# An antibody Fv against a PqqD family protein

A tyrosine on one of the target's strands is the landmark of this site, with leucines and valines nearby and a helical patch to one side. The target is a PqqD family protein from Bacteria candidate phyla.

Target sequence: MNEPISLASRIAIREDVLSRDLDGELVLLDLRTGVYCSLDPLGTRIWTLTQEGRPLADVVRLVVEEYEITPERFSADLLSFVSSMREKGLVQVDPAPPR

Starting Fv: VH: DVQLQESGPSLVKPSQTLSLTCSVTGDTSSMDIWSWIRKFPGNRLEYMGYVLYGGGTAYNPSLKSRISITRDTSKNQYYLDLNSVTTEDTATYYCANLQDDYWGQGTLVTVSA VL: DIVLTQSPATLSVTPGNSVSLSCRASQSVGTVLHWYQQKSHESPRLLIKAASTRFSGIPSRFSGSGSGTDFTLSINSVETEDFGMYFCQQQNPTPATFGGGTKLEIK

The two are predicted to dock like this:
């Protein structure tokens, strides 16, 4: 059973995921499983921001500064995105740090 | 589930442009990649290229000067244009989402004078 | 470009016997090599993903192995429904390529 994803969560890319940039979009390929998908420009930005191990709350803050979107709406989209990436096996969600 | 259907002319004259439409229904997302593949007489498959939700493309280098793959996401349609065709372009053309193994039924296009 | 060479071009087999189909890549593809089946008048279907993982709904008589440049699709106890074309496909970000195919036919 997967732990719920929250804005305190961090994500880690699973080993051997390749990416290729096609004019601001990414194609991701997991070399272990053959799973692949594409990310549109926003998904690409989220992917880039989460690769540094920051909490998802920081991703929300950074994206809201760049886009005309509310933190509430983007937070929902971000959690859905991360959930989808975990279901595809492309990321691992670390538990929120104790505090 | 996802369903794909190819449509377009079944006969094209040499030197013309072959234009096909892939109509997609069902649960799709911006993470999907839409491919065109063709099968020649003699049962050889050739991967032609793909288009992403945002319009990015990748093409088989052997076709790069003649091929264009585009999309209209509001209609959930994906288009193949192959310019300057010859009889060697006679094939069954498929659109596909190879990520989840969804294929159209294929459409035979014959290039003949 | 990565070239995939399949052998043999045609394989005749009596139902009930087992066969192996070969796919060789011109340079390493790691394990990201897929196997497809195409029967007459049907669209291709995915059998094996990433060298060795059966796709959903594929019978256990199909198995795949290999990595790098040398890959094998094995069919244990071939059934009459298995006759048709078999293709390997490598998956780079840009774009995939197919092997030339192996025709599996009744002996």

All structures and outcomes here are computed, not measured in an assay. Binder residues are marked HC (heavy chain) or LC (light chain), and unmarked residues belong to the target. Numbering is sequential along each chain. Each variant is built on and compared with the reference, the best design so far.

## The Val27 and Leu29 patches

Would HC S30T/L52V/T57G tighten or loosen the grip on the target? Loosen it greatly, the prediction says. In the reference, the HC Ser30 backbone hydrogen-bonds to Ser38, HC Leu52 rests on Leu22, Glu25, Val27 and Ser38, and HC Thr57 grazes Leu22. Valine may be too short for that patch, but the variant has no reliable pose, and any of its replacements could be responsible.

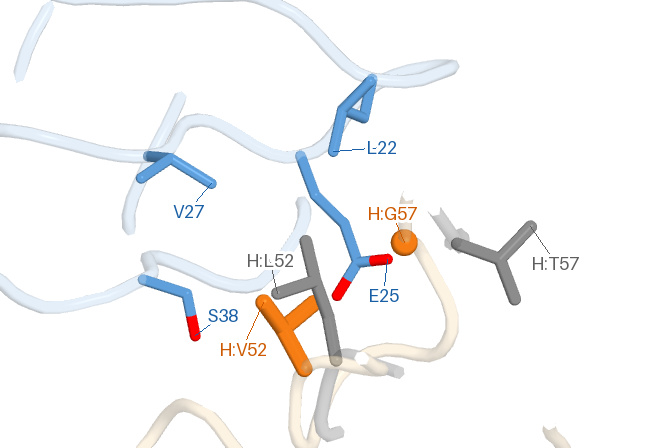
HC L52V/T57G laid onto the reference pose near Leu22, Glu25, Val27 and Ser38, with old side chains gray, new ones orange and target residues blue. Dashes in these pictures mark polar contacts in a single prediction; the text follows the consensus of the predictions, so the two can differ.

If we introduce LC V32N, does binding go down? Yes, predicted binding drops sharply, and no dependable pose emerges. LC Val32, in CDR-L1, lies against Leu29 and Leu31. These leucines offer a polar amide no side-chain partner, which probably explains the loss.

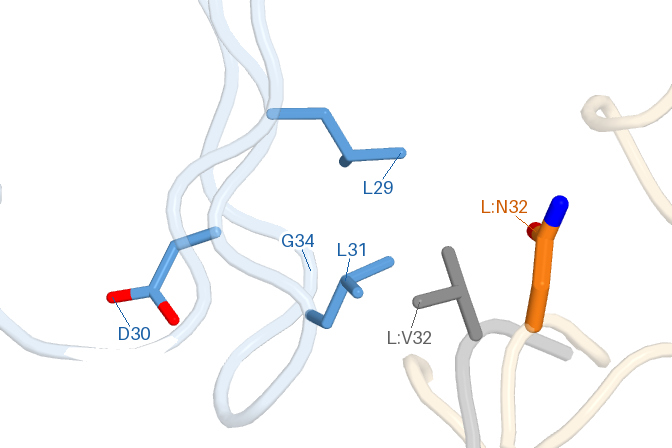
LC V32N on the reference pose, beside Leu29 and Leu31.

## The strands carrying Arg20, Glu25 and Tyr36

What is the effect of HC G56S/Q99N with LC P93L? Favourable: predicted binding improves. HC Ser56 keeps glycine's backbone bond to Glu25, and its hydroxyl adds bonds to Glu25 and the Leu22 backbone. LC Leu93 settles against Leu18, Ser19 and Arg20, with a backbone bond to Arg20, where proline made no lasting contact.

HC Asn99 still touches Tyr36 and bonds to its backbone, although the bond from the binder's own backbone disappears, as does the HC Ser30 bond to Ser38. The gains appear to outweigh these losses, and the whole set becomes the reference.

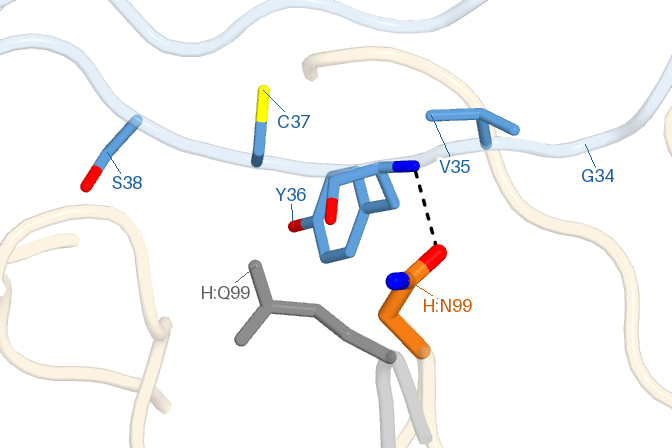
HC Q99N beside the target stretch from Gly34 to Ser38, including Tyr36.

Does HC Y53W with LC K49N/L93M strengthen or weaken the hold? It is predicted to weaken it severely, leaving no trustworthy pose. In the reference, HC Tyr53 only brushes Glu25, framework residue LC Lys49 touches Gly34, and LC Leu93 covers Leu18 to Arg20. Added bulk, shorter reach or a more flexible side chain could each disturb the fit.

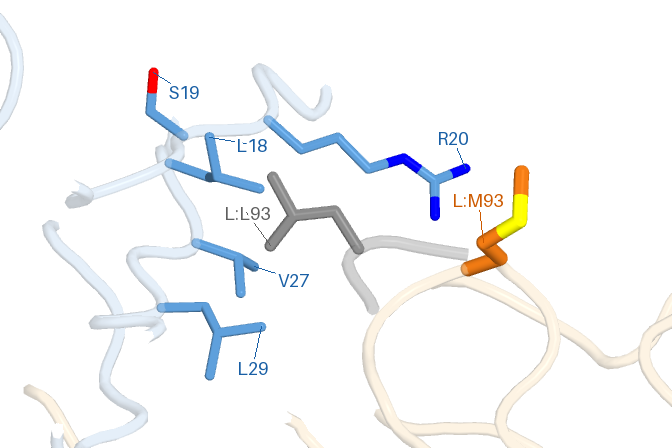
LC L93M on the reference pose, near Leu18, Ser19, Arg20, Val27 and Leu29.

## Around Val27 and Tyr36

Does binding fall with HC I33A/L52R and LC N92F? Yes, steeply in the prediction, and the pose is uncertain. Alanine removes most of the HC Ile33 side chain that covers Tyr36, Cys37 and Ser38. Arginine brings charge to the Val27 patch, and phenylalanine adds bulk where LC Asn92 just reaches Leu29. Their effects cannot be separated.

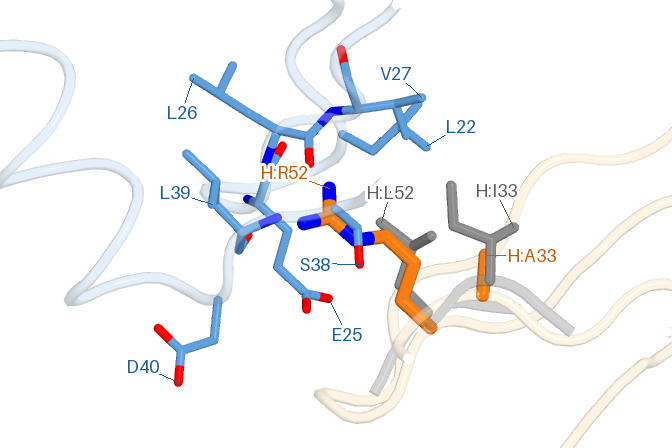
HC I33A/L52R on the reference pose, near Leu22, Glu25, Val27 and Ser38.

How does LC Q91E/L93I affect binding? Very unfavourably, by computation. LC Gln91 sits against Tyr36, whereas glutamate only skims it and Leu29. LC Ile93 keeps none of leucine's steady contacts with Leu18, Ser19 and Arg20. A charge beside nonpolar surface and branching next to the backbone may both unsettle CDR-L3.

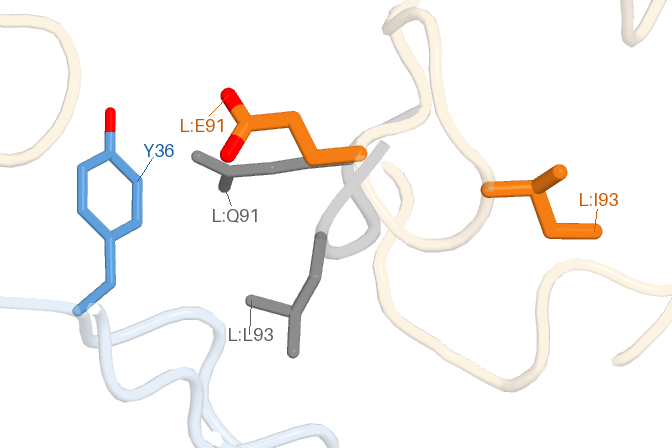
LC Q91E/L93I with Tyr36, the old binder laid onto the new pose.

Would HC L52K tighten or loosen the grip? The expected grip is far looser, with no convincing pose. Lysine might seem a partner for Glu25, but HC Leu52 also lies against Leu22, Val27 and Ser38. This lone replacement suggests that nonpolar fit matters more here than a possible salt bridge.

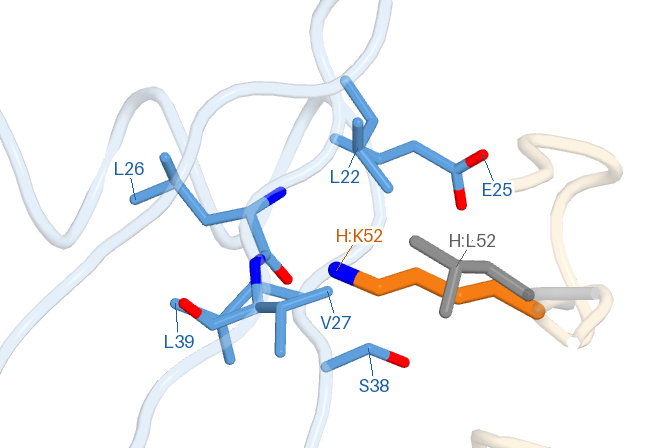
HC L52K on the reference pose, near Leu22, Glu25, Val27 and Ser38.

## From Leu22 to the helical flank

If we make HC Y50F and LC T31R, does binding go down? No, it is predicted to go up. HC Phe50 keeps tyrosine's contact with Leu22 and adds Val27, so a ring without a hydroxyl plausibly suits this greasy surface. LC Arg31 gives up threonine's bond to the Leu31 backbone and only brushes Leu31 and Arg32. Neither replacement is tested alone, and both enter the reference.

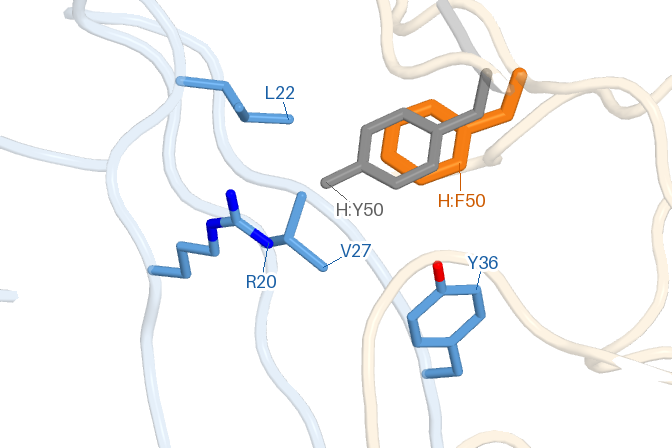
HC Y50F with Arg20, Leu22, Val27 and Tyr36.

What does HC M31Q/L52I do to binding? Modelled binding suffers. HC Met31, in CDR-H1, reaches across Leu39, Phe81, Met85 and Lys88. Glutamine keeps the backbone bonds to Ser38 but trades that broad packing for a hydrogen bond to Ser84, probably a poor exchange. HC Ile52 loses Val27, while HC Gly54 and HC Ser56 lose backbone bonds to Glu25.

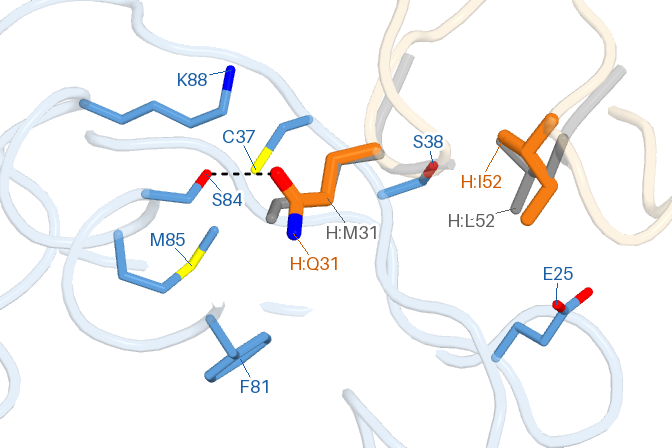
HC M31Q/L52I with Glu25, Ser38, Phe81, Ser84, Met85 and Lys88.

Does HC L52A with LC Q91I firm up or relax the hold? It relaxes the predicted hold drastically. HC Ala52 loses Val27 and hardly reaches Glu25 or Ser38, likely leaving a gap. LC Ile91 leans on Leu29 instead of Tyr36. A backbone bond from HC Met31 to Ser38 also goes, along with the contact between LC Lys49 and Gly34.

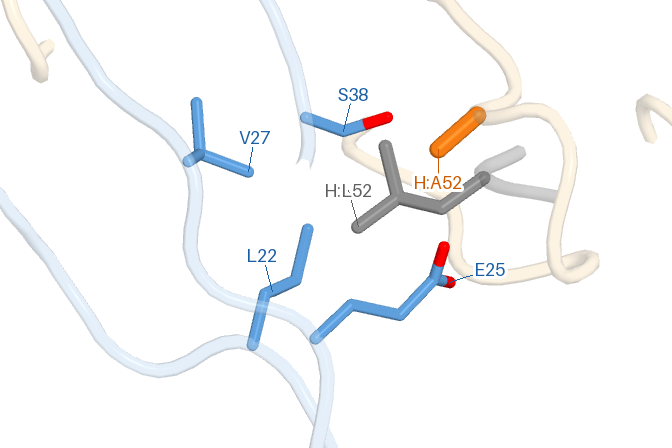
HC L52A with Leu22, Glu25, Val27 and Ser38.

Does binding drop with HC G54R/T57Y and LC V32F? Yes, the computed drop is large, and no pose is credible. The HC Gly54 backbone bonds to Glu25 in the reference, and arginine may not suit that loop's shape. HC Tyr57 enlarges a residue that scarcely meets Leu22. LC Phe32 stays nonpolar but could crowd Leu29 and Leu31. None is singled out.

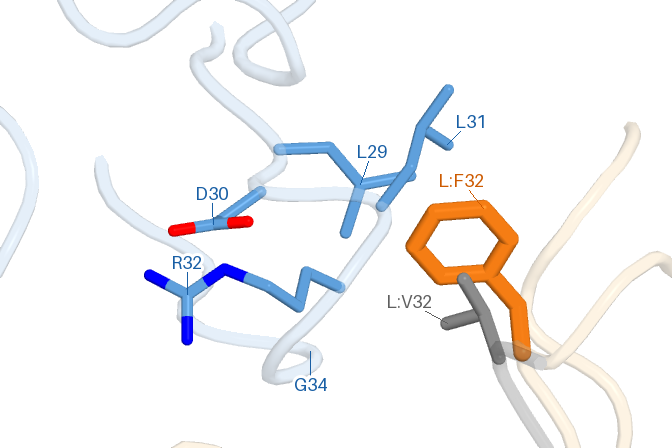
LC V32F on the reference pose, beside Leu29, Leu31 and Arg32.

What effect does HC M31R/D32N/T57R have? A strongly unfavourable one on predicted binding, again without a settled pose. HC Asp32 and HC Thr57 make only glancing contact, with Ser38 and Leu22 respectively. Arginine in place of HC Met31 would put positive charge near Phe81, Met85 and Lys88, a plausible but unproven cause.

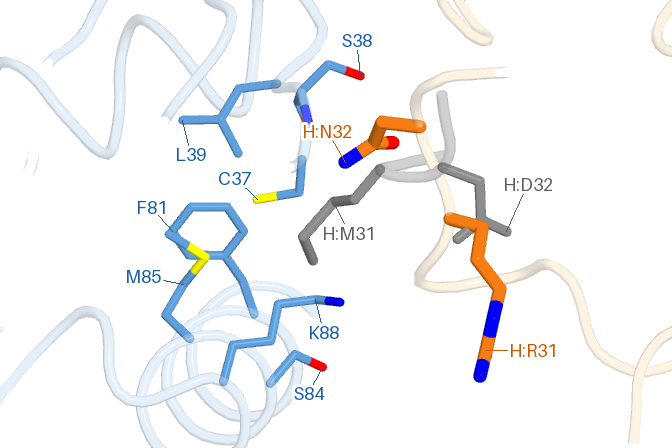
HC M31R/D32N on the reference pose, near Ser38, Leu39, Phe81, Met85 and Lys88.

## The loops on either side of Tyr36

Would LC P95S tighten or loosen the grip? Tighten it, according to the prediction. Proline has no steady target contact here, and serine merely grazes Tyr36. However, LC Leu93 gains contact with Leu28 and a backbone bond to Tyr36, and LC Thr94 now meets Leu22. Removing the proline ring probably lets CDR-L3 settle closer. This variant becomes the reference.

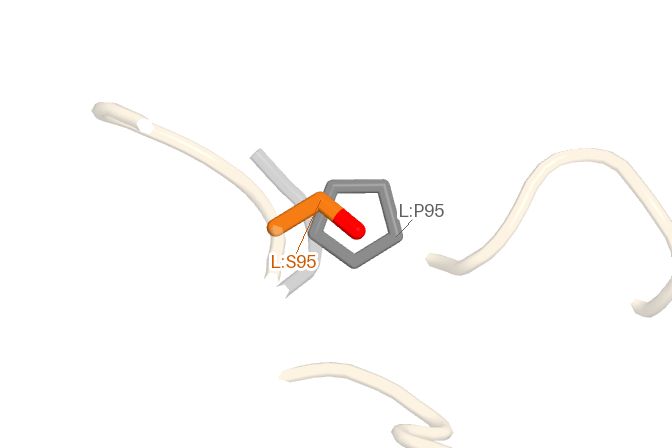
LC P95S, with no target residue close enough to be drawn.

If we introduce HC I33L/S56I, does binding go down? Yes, expected binding falls a long way. HC Leu33 touches Tyr36, Cys37 and Ser38, just as isoleucine does. HC Ile56 lies against Leu22, Asp23 and Glu25 but loses serine's hydrogen bonds, and the backbone bonds from HC Gly54 and HC Gly55 to Glu25 vanish too.

HC Phe50 also loses Val27, while LC Thr94 gains Arg20. The dismantled network around Glu25 is the likelier explanation, though it is not isolated.

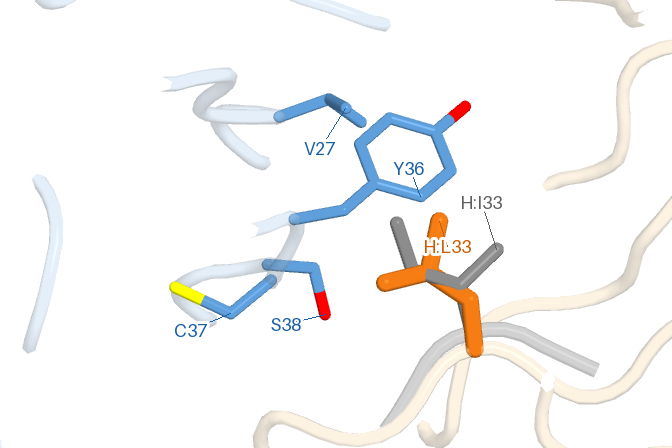
HC I33L with Val27, Tyr36, Cys37 and Ser38.

How does HC L52I with LC R31K affect binding? It is about neutral in the prediction, so the reference stays. HC Ile52 keeps leucine's contacts with Glu25, Val27 and Ser38, hinting that glutamine was the greater burden in HC M31Q/L52I. LC Arg31 by now bonds to the Arg32 backbone, whereas lysine only skims Leu31. HC Asp32 gains a backbone bond to Ser38, perhaps offsetting this and a few lost contacts with Glu25 and Leu22.

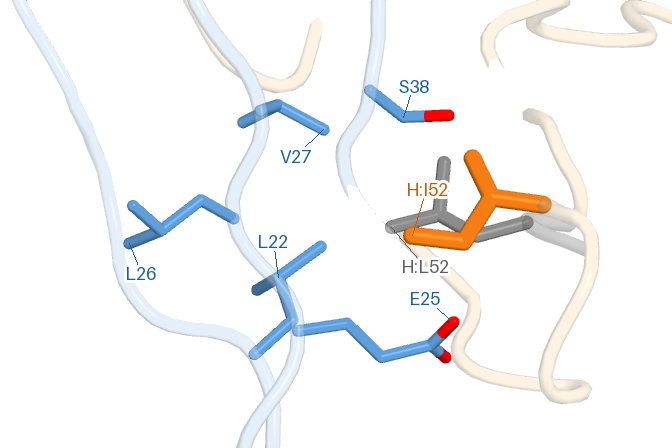
HC L52I with Leu22, Glu25, Val27 and Ser38.

## The whole interface

The best design carries HC Y50F/G56S/Q99N and LC T31R/P93L/P95S. Its modelled interface is confident, and its predicted binding is far better than that of the starting Fv.

Final Fv: VH: DVQLQESGPSLVKPSQTLSLTCSVTGDTSSMDIWSWIRKFPGNRLEYMGFVLYGGSTAYNPSLKSRISITRDTSKNQYYLDLNSVTTEDTATYYCANLNDDYWGQGTLVTVSA VL: DIVLTQSPATLSVTPGNSVSLSCRASQSVGRVLHWYQQKSHESPRLLIKAASTRFSGIPSRFSGSGSGTDFTLSINSVETEDFGMYFCQQQNLTSATFGGGTKLEIK

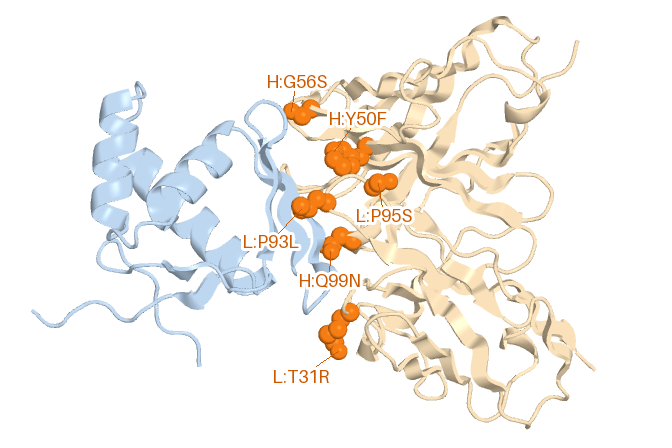
The final complex, with the target pale blue, the binder pale orange and side chains that differ from the start as orange spheres.

The predictions favor nonpolar cover for the target's hydrophobic patches. HC Phe50 lies on Leu22 and Val27, with leucine, or possibly isoleucine, beside it at HC 52. HC Met31 reaches Leu39 and Met85, HC Ile33 covers Tyr36 to Ser38, and LC Val32 meets Leu29 and Leu31. LC Leu93 spans Leu18 to Arg20 and Val27 to Leu29, apparently helped by serine in place of proline at LC 95.

They also favor small residues at HC 54 to 56, including a hydroxyl at 56, to hydrogen-bond with Glu25. Neutral amides at HC 99 and LC 91 accompany Tyr36, and the HC Met31 backbone pairs with Ser38.

The clearest things to avoid are lysine at HC 52 and asparagine at LC 32, each tested alone. Combined replacements also caution against shrinking HC 52, making HC 31 polar or charged, and adding bulk to the loop at Glu25.